Interviewer: What is the target, and where is its binding site?

Designer: It is an RNA helicase HrpA C-terminal domain-containing protein from Francisella, possibly just one domain of it. The site is a mostly helical surface, with hydrophobic side chains among polar and charged ones.

Interviewer: The target sequence is: MHYSVSFVKKIPLNFIELFTAVRNELNELFTDNYLSQPMIYLQRYKYYIQALENRLDKAKLNLQRDRIYQLEADELKAKLAKKLVTKHLSTGDEEVTKIRFLIKELWISWYLQNVKTSESVSVKKILVYINQI

The starting design, an 80-residue minibinder, is: MKKEEAQAETKRFQERLKKKSQKLISAIDRLYRALDDDDDDDDDDDDDDRLAELVAPLFPLYLSFIRIAREMIDFIIDSL

Structure prediction before any mutation:
């Protein structure tokens, strides 16, 4: 069951990280109750899915940049999760839900730039929203 | 009455989409497990070529699953 360190260091490990990230994004979009979300978010699912499709096409050409994007998005998710615990907020909270979908809009700004985001988004702006909860 | 009928239809669509999404995710997980379960520990000198052959098909498979999910979403939105 052992494979050499040289195989672990090659491109396939970075693709595994990309594929895992794509699976996680699909799981976040298609939760058990995703259809009960407000229509304003459901109507944008087609753009979230298109951004994910473009990510697969484009990230394989620059895996390092995609990894930086993923680290930034994961940091935002981690800070939001910590805020939920600290403030005793549910995942169904209105502001928490808005911020969660703003993180998905960030992927539109990175990989589907011909589509206008629902509002102006950046890592910095989303951090401000998280801190204001 | 229309509200109750729409809610029931929405639940039926939600269950159908959930089943399709789980099938897509399970197929992706089976592909990951096939990559992880390459336990034929013979240390073949062509391992780089073999690994590339295992990875290359994952992109079109992921794109196919994502395209299906987009089509399902479009159908559901058009129905609401």
């Amino acid at each position: 069951m052992h494979y050499s360190v040289s195989f672990v260091k090659k491109i396939p490990l970075n693709f595994i990280e990309l594929f895992t990230a794509v699976r996680n994004e699909l799981n976040e979009l298609f939760t058990d109750n995703y259809l009960s979300q407000p229509m304003i978010y459901l109507q944008r699912y087609k753009y979230y899915i298109q951004a994910l499709e473009n990510r697969l096409d484009k990230a394989k050409l620059n895996l390092q940049r995609d990894r930086i994007y993923q680290l930034e998005a994961d940091e935002l998710k981690a800070k939001l999760a910590k805020k939920l615990v600290t403030k005793h907020l549910s995942t169904g909270d209105e502001e928490v839900t808005k911020i969660r979908f703003l993180i998905k809009e960030l992927w539109i700004s990175w990989y589907l730039q011909n589509v206008k985001t629902s509002e102006s988004v950046s890592v910095k702006k989303i951090l401000v929203y998280i801190n204001q909860i | 009455m229309k509200k109750e009928e729409a809610q029931a239809e929405t639940k039926r669509f939600q269950e159908r989409l959930k089943k399709k999404s789980q099938k897509l995710i399970s197929a992706i997980d089976r592909l990951y497990r096939a990559l992880d379960d390459d336990d034929d520990d013979d240390d073949d000198d062509d391992d780089d070529d073999r690994l590339a052959e295992l990875v290359a098909p994952l992109f079109p498979l992921y794109l196919s699953f994502i395209r299906i999910a987009r089509e399902m979403i479009d159908f559901i939105i058009d129905s609401l």

What evidence do we have?

Designer: All structures and binding outcomes here are computed, with no experiment behind them. The starting design has no reliable predicted position on the target.

Interviewer: Is this binder improved by V55I and I77V?

Designer: It appears so: predicted binding strengthens, and this becomes the running best. The binder now takes a defined position. On its second helix, I55 rests against target P12 and F15, and V77 against target L42 and Q43. One side chain gains a carbon and the other loses one, which may improve the hydrophobic fit, but neither substitution can be credited alone.

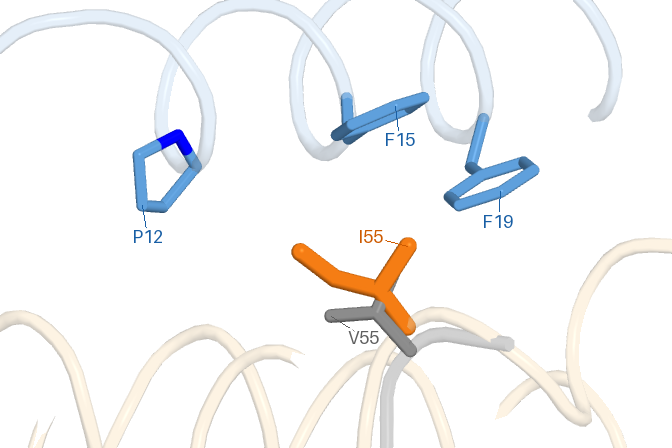
V55I beside target P12, F15 and F19, with the old side chain gray, the new one orange and target residues blue. In every panel, a dashed line is a polar contact in that particular model; only those that persist from model to model count as bonds in the text.

Interviewer: What do Y62F, R70L and I73L do to binding?

Designer: It is predicted to become far weaker, so the running best stays. All three lie on the second helix. Y62 hydrogen-bonds to the backbone of target F19, R70 forms a hydrogen bond with target Q50 and a salt bridge with E53, and I73 lies against target Y45, K46 and I49. The variant has no dependable placement. Leucine cannot replace arginine's polar bonds, though this trial does not isolate that loss.

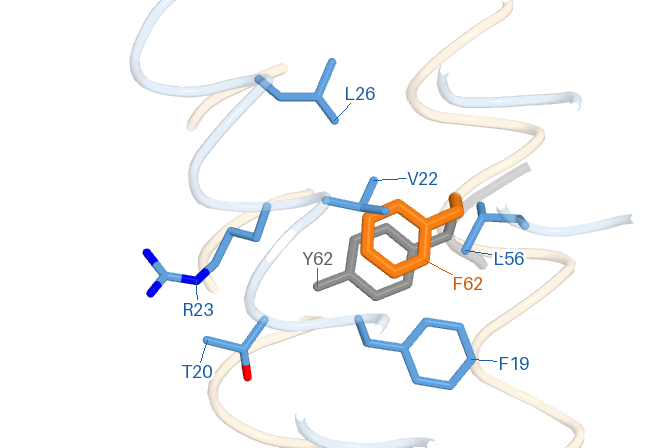
Y62F with target F19, T20, V22, R23, L26 and L56.

Interviewer: Would L31W with L80V make a stronger or weaker binder?

Designer: Much weaker, by prediction, and both are dropped. L31, on the first helix, touches target I16, while the binder's terminal L80 touches target M39. Afterward, no clear binding arrangement emerges. Tryptophan may be too bulky, or valine too short.

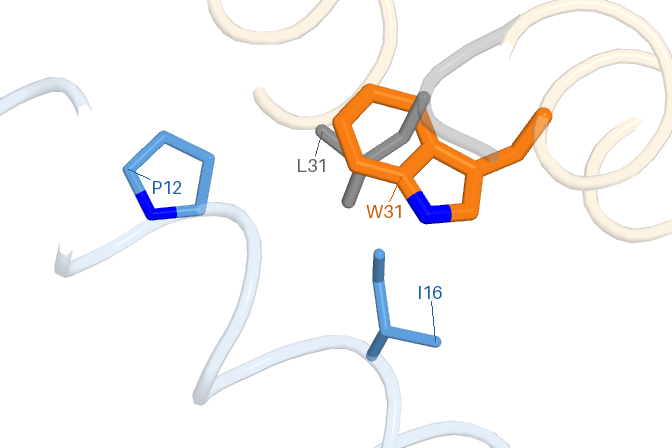
L31W near target P12 and I16.

Interviewer: Do Y62M, F65W and I66S improve the binder?

Designer: It appears not; modelled binding worsens. In the running best, these second-helix residues share a largely hydrophobic patch: Y62 covers target F19, V22, R23 and L56, F65 meets target L26, and I66 meets target L26, L52, E53 and L56. The variant cannot be placed reliably. Removing one ring, enlarging another and adding a small polar serine could each disturb that fit.

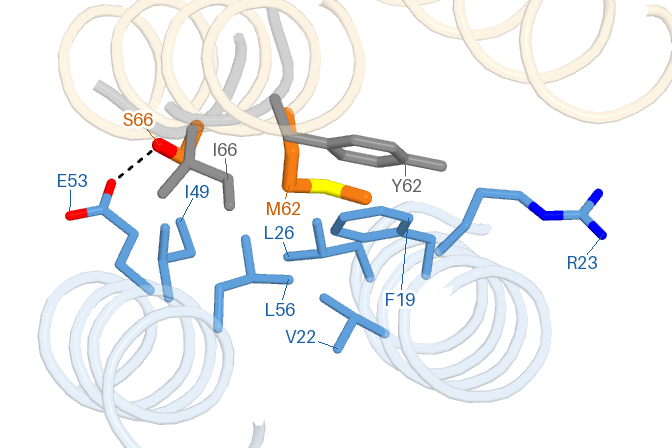
Y62M and I66S with target F19, V22, R23, L26, I49, E53 and L56.

Interviewer: What consequence does Y62R alone have?

Designer: Predicted binding becomes far weaker, and it is discarded. Tyrosine's ring lies among hydrophobic groups beside target R23, whereas the arginine variant finds no settled position. I infer that a flexible, positive side chain is poorly suited to an oily patch with another positive charge next to it.

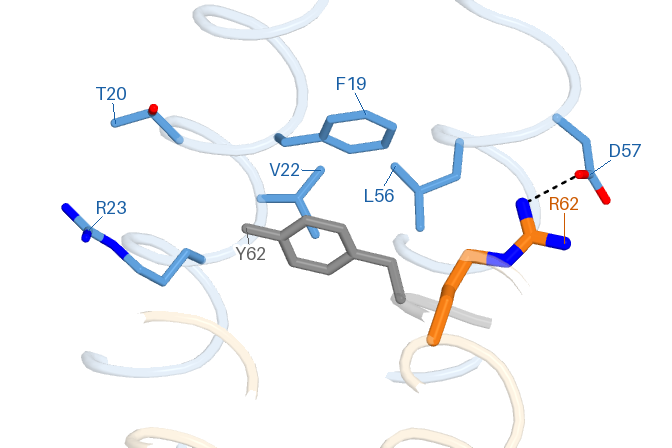
Y62R with target F19, T20, V22, R23, L56 and D57.

Interviewer: With L31W, I55V and R70K, would you call the binder stronger or weaker?

Designer: Far weaker in the prediction, so none is kept. The running best has L31 on target I16, I55 on target P12 and F15, and R70 bonded to target Q50 and E53. The variant's placement is uncertain. Tryptophan adds bulk, valine undoes an earlier substitution, and lysine keeps the charge but has less reach and fewer hydrogen-bond donors. Any could contribute.

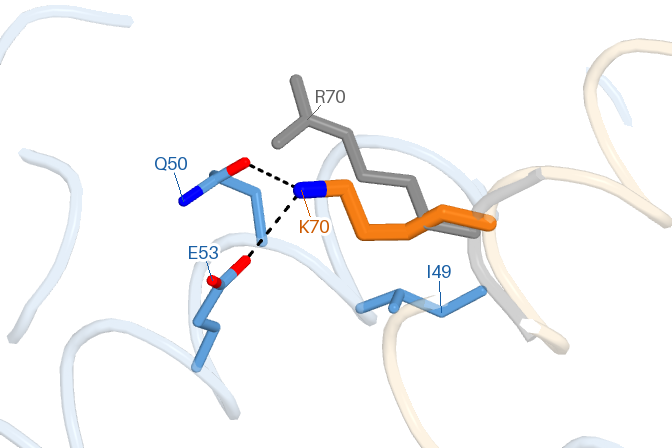
R70K beside target I49, Q50 and E53.

Interviewer: Is F59L an improvement?

Designer: It appears not; computed binding worsens, and phenylalanine stays. From the second helix, F59 contacts target F15, F19 and K60. With leucine, the complex is no longer well defined. Since leucine is also hydrophobic, the ring's size and flat shape probably matter against those target phenylalanines.

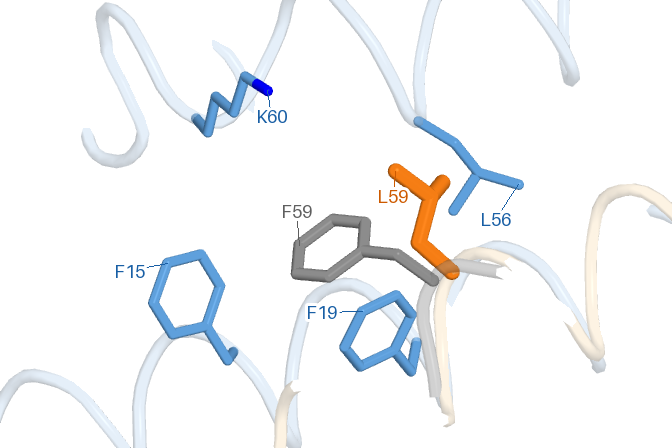
F59L with target F15, F19, L56 and K60.

Interviewer: How do L35F, L63F and I66R affect binding?

Designer: It is expected to become much weaker, leaving the running best unchanged. Binder L35, on the first helix, meets target I16. On the second, L63 meets target E53 and L56, and I66 sits among target leucines. No trustworthy placement survives. Arginine's charge may be unwelcome there despite nearby E53, but either new ring could also be responsible.

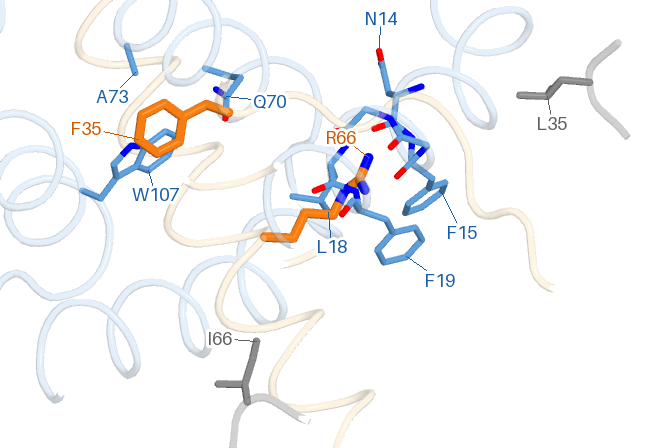
I66R and L35F, with the variant laid onto the earlier design's pose, and target N14, F15, I16, E17, L18, F19, Q70, A73 and W107.

Interviewer: Would Y32E, L35Y and Y62F give a stronger or weaker binder?

Designer: Far stronger, as predicted, and all three enter the running best. On the first helix, E32 keeps tyrosine's contact with target I16, while Y35 extends beyond I16 to target P12 and L13. F62 gives up the hydrogen bond to target F19, retains its packing and adds target L26.

Elsewhere, binder I28 gains target R23, and binder L31 and I55 gain target F19. Binder L63, I66 and I73 lose target L56, L26 and I49, respectively. Broader packing around target P12 through R23 may outweigh those losses. No single substitution gets the credit, but that hydrogen bond is evidently dispensable here, and Y62F's earlier failure may have come from its companions.

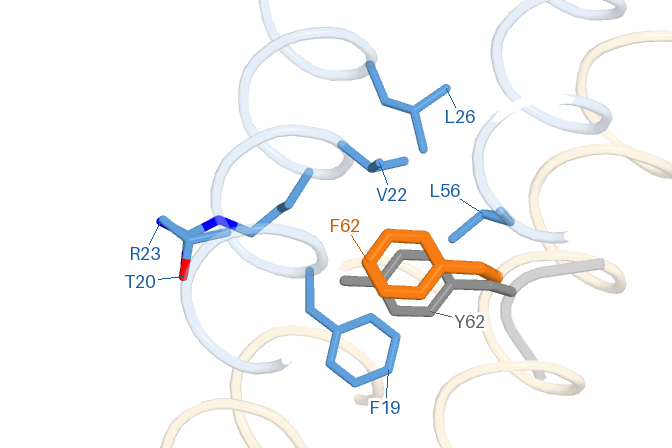
Y62F among target F19, T20, V22, R23, L26 and L56.

Interviewer: Does D29K improve the binder?

Designer: It appears so; predicted binding strengthens, and K29 is carried forward. Neither side chain at this first-helix position touches the target consistently, although binder I73 regains target I49. Reversing a charge might help this acidic binder internally, but the contacts do not establish a cause.

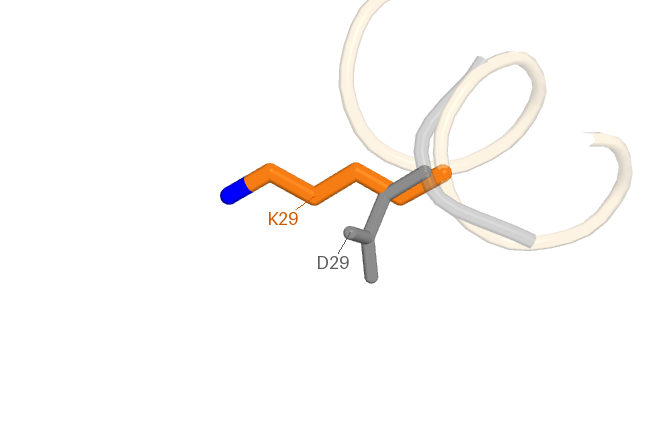
D29K, with no target residue close enough to be drawn.

Interviewer: What follows from L31Y and I73K?

Designer: Modelled binding becomes far weaker, and both are rejected. L31 lies against target I16 and F19, and I73 against target F30, Y45 and I49. The variant has no clear position. A larger, hydroxyl-bearing ring or a charged lysine could each be costly on those hydrophobic surfaces.

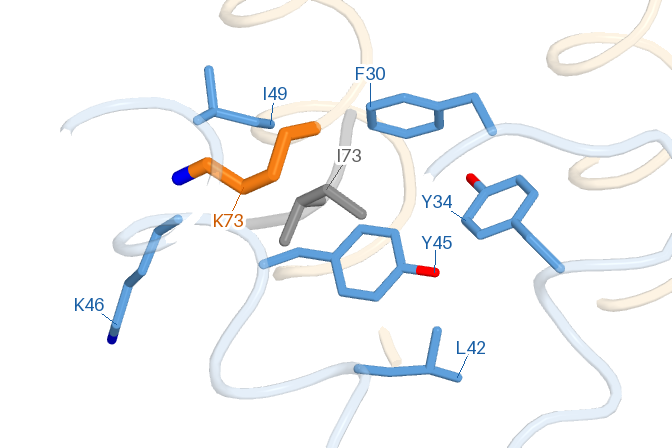
I73K with target F30, Y34, L42, Y45, K46 and I49.

Interviewer: Would you expect T10I to bind more strongly or more weakly?

Designer: More strongly, by prediction, so it joins the running best. Both threonine and isoleucine at this first-helix position only graze target L35. Farther away, the backbone of binder D38 gains a hydrogen bond to target K9. Isoleucine may better suit a leucine neighbour, but such faint contact explains little.

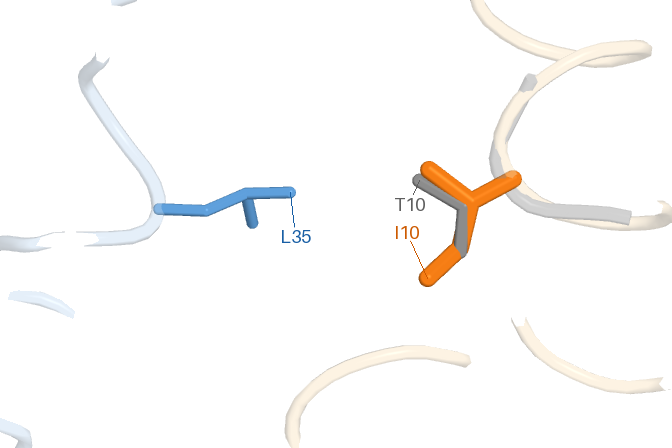
T10I near target L35.

Interviewer: Is the binder improved by L17I with D48Q?

Designer: It appears not; predicted binding worsens greatly, and the pair is dropped. Position 17, on the first helix, has no persistent target contact either way. On the second, D48 brushes target V8, while Q48 holds no lasting contact. Binder I66 gains target L52, and binder E32 loses target I16. These small shifts do not explain so large a fall.

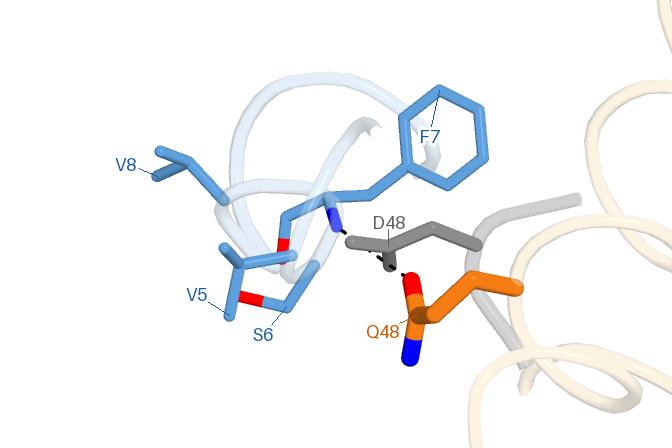
D48Q with target V5, S6, F7 and V8.

Interviewer: What effect does L51M have on binding?

Designer: Essentially none is predicted, so L51 stays. Both side chains reach from the second helix to target P12, suggesting that either hydrophobic shape can cover the proline ring.

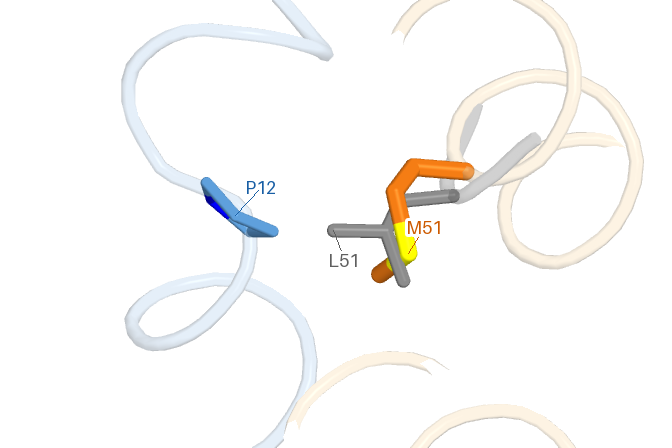
L51M beside target P12.

Interviewer: Would D48Q alone be stronger or weaker?

Designer: Neither; predicted binding is comparable, and D48 remains. Glutamine rests against target V8, which aspartate only skims. Binder R70 gains contact with target K46 but loses its hydrogen bond to Q50. An added contact need not bring a net benefit.

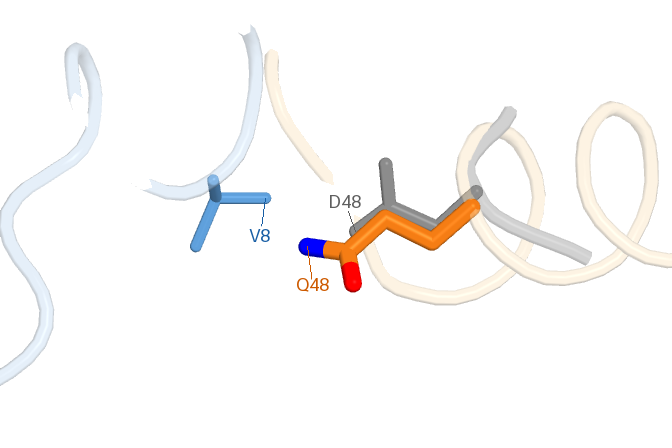
D48Q beside target V8.

Interviewer: Does L17I alone improve the binder?

Designer: It appears not; computed binding is far worse, and L17 stays. This points to L17I as the damaging half of the earlier pair. Neither residue contacts the target steadily, yet binder D38 loses its bond to target K9, and binder F59 loses target L56. Isoleucine branches close to the backbone and may disturb the binder's helix or internal packing, though that is an inference.

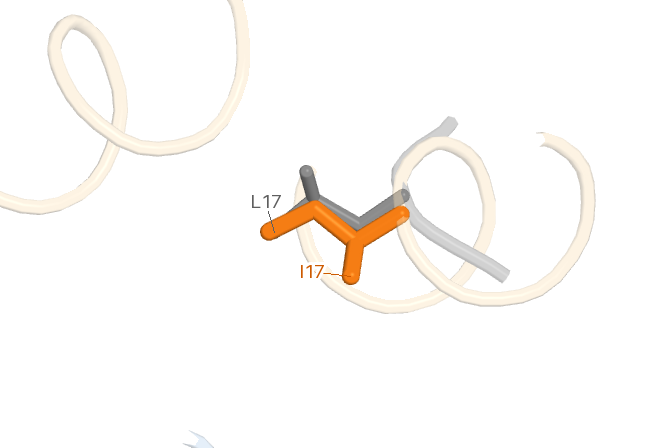
L17I, with no target residue near enough to be drawn.

Interviewer: Which design is best overall?

Designer: The one carrying T10I, D29K, Y32E, L35Y, V55I, Y62F and I77V. It has a confidently modelled interface and is predicted to bind far better than the start.

Its sequence is: MKKEEAQAEIKRFQERLKKKSQKLISAIKRLERAYDDDDDDDDDDDDDDRLAELIAPLFPLFLSFIRIAREMIDFIVDSL

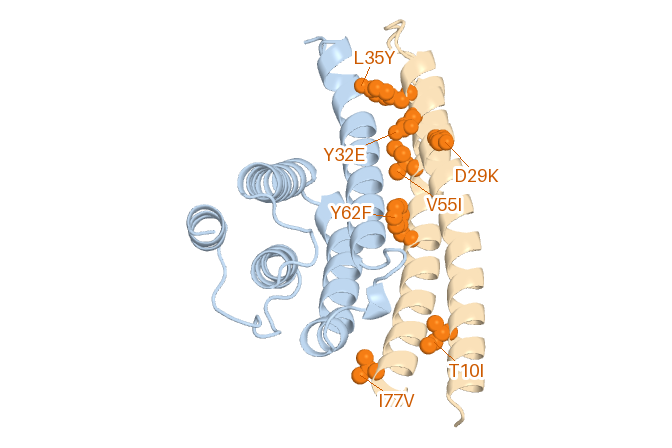
The whole final complex, with the target pale blue, the binder pale orange and side chains that differ from the start as orange spheres.

Interviewer: What does this target want from a binder?

Designer: The predictions favor a long hydrophobic face built from two helices. At its centre, aromatic F59 and F62 cover the target patch around F15, F19 and L56, supported by the binder's aliphatic I28, L31, I55 and L58. Toward one end, binder Y35 spreads over target P12, L13 and I16, and position 51 accepts leucine or methionine. Toward the other, binder F65, I66 and I73 cover target L26, F30, Y45 and I49, while binder R70 supplies polar bonds to target Q50 and E53. Outside the main interface, they favor binder I10, L17 and K29.

They argue against arginine at 62, leucine at 59 and isoleucine at 17, each tested alone. Large rings at 31, polar or charged residues at 66 and 73, and replacements for R70 also look unfavorable, though that evidence comes only from combined substitutions.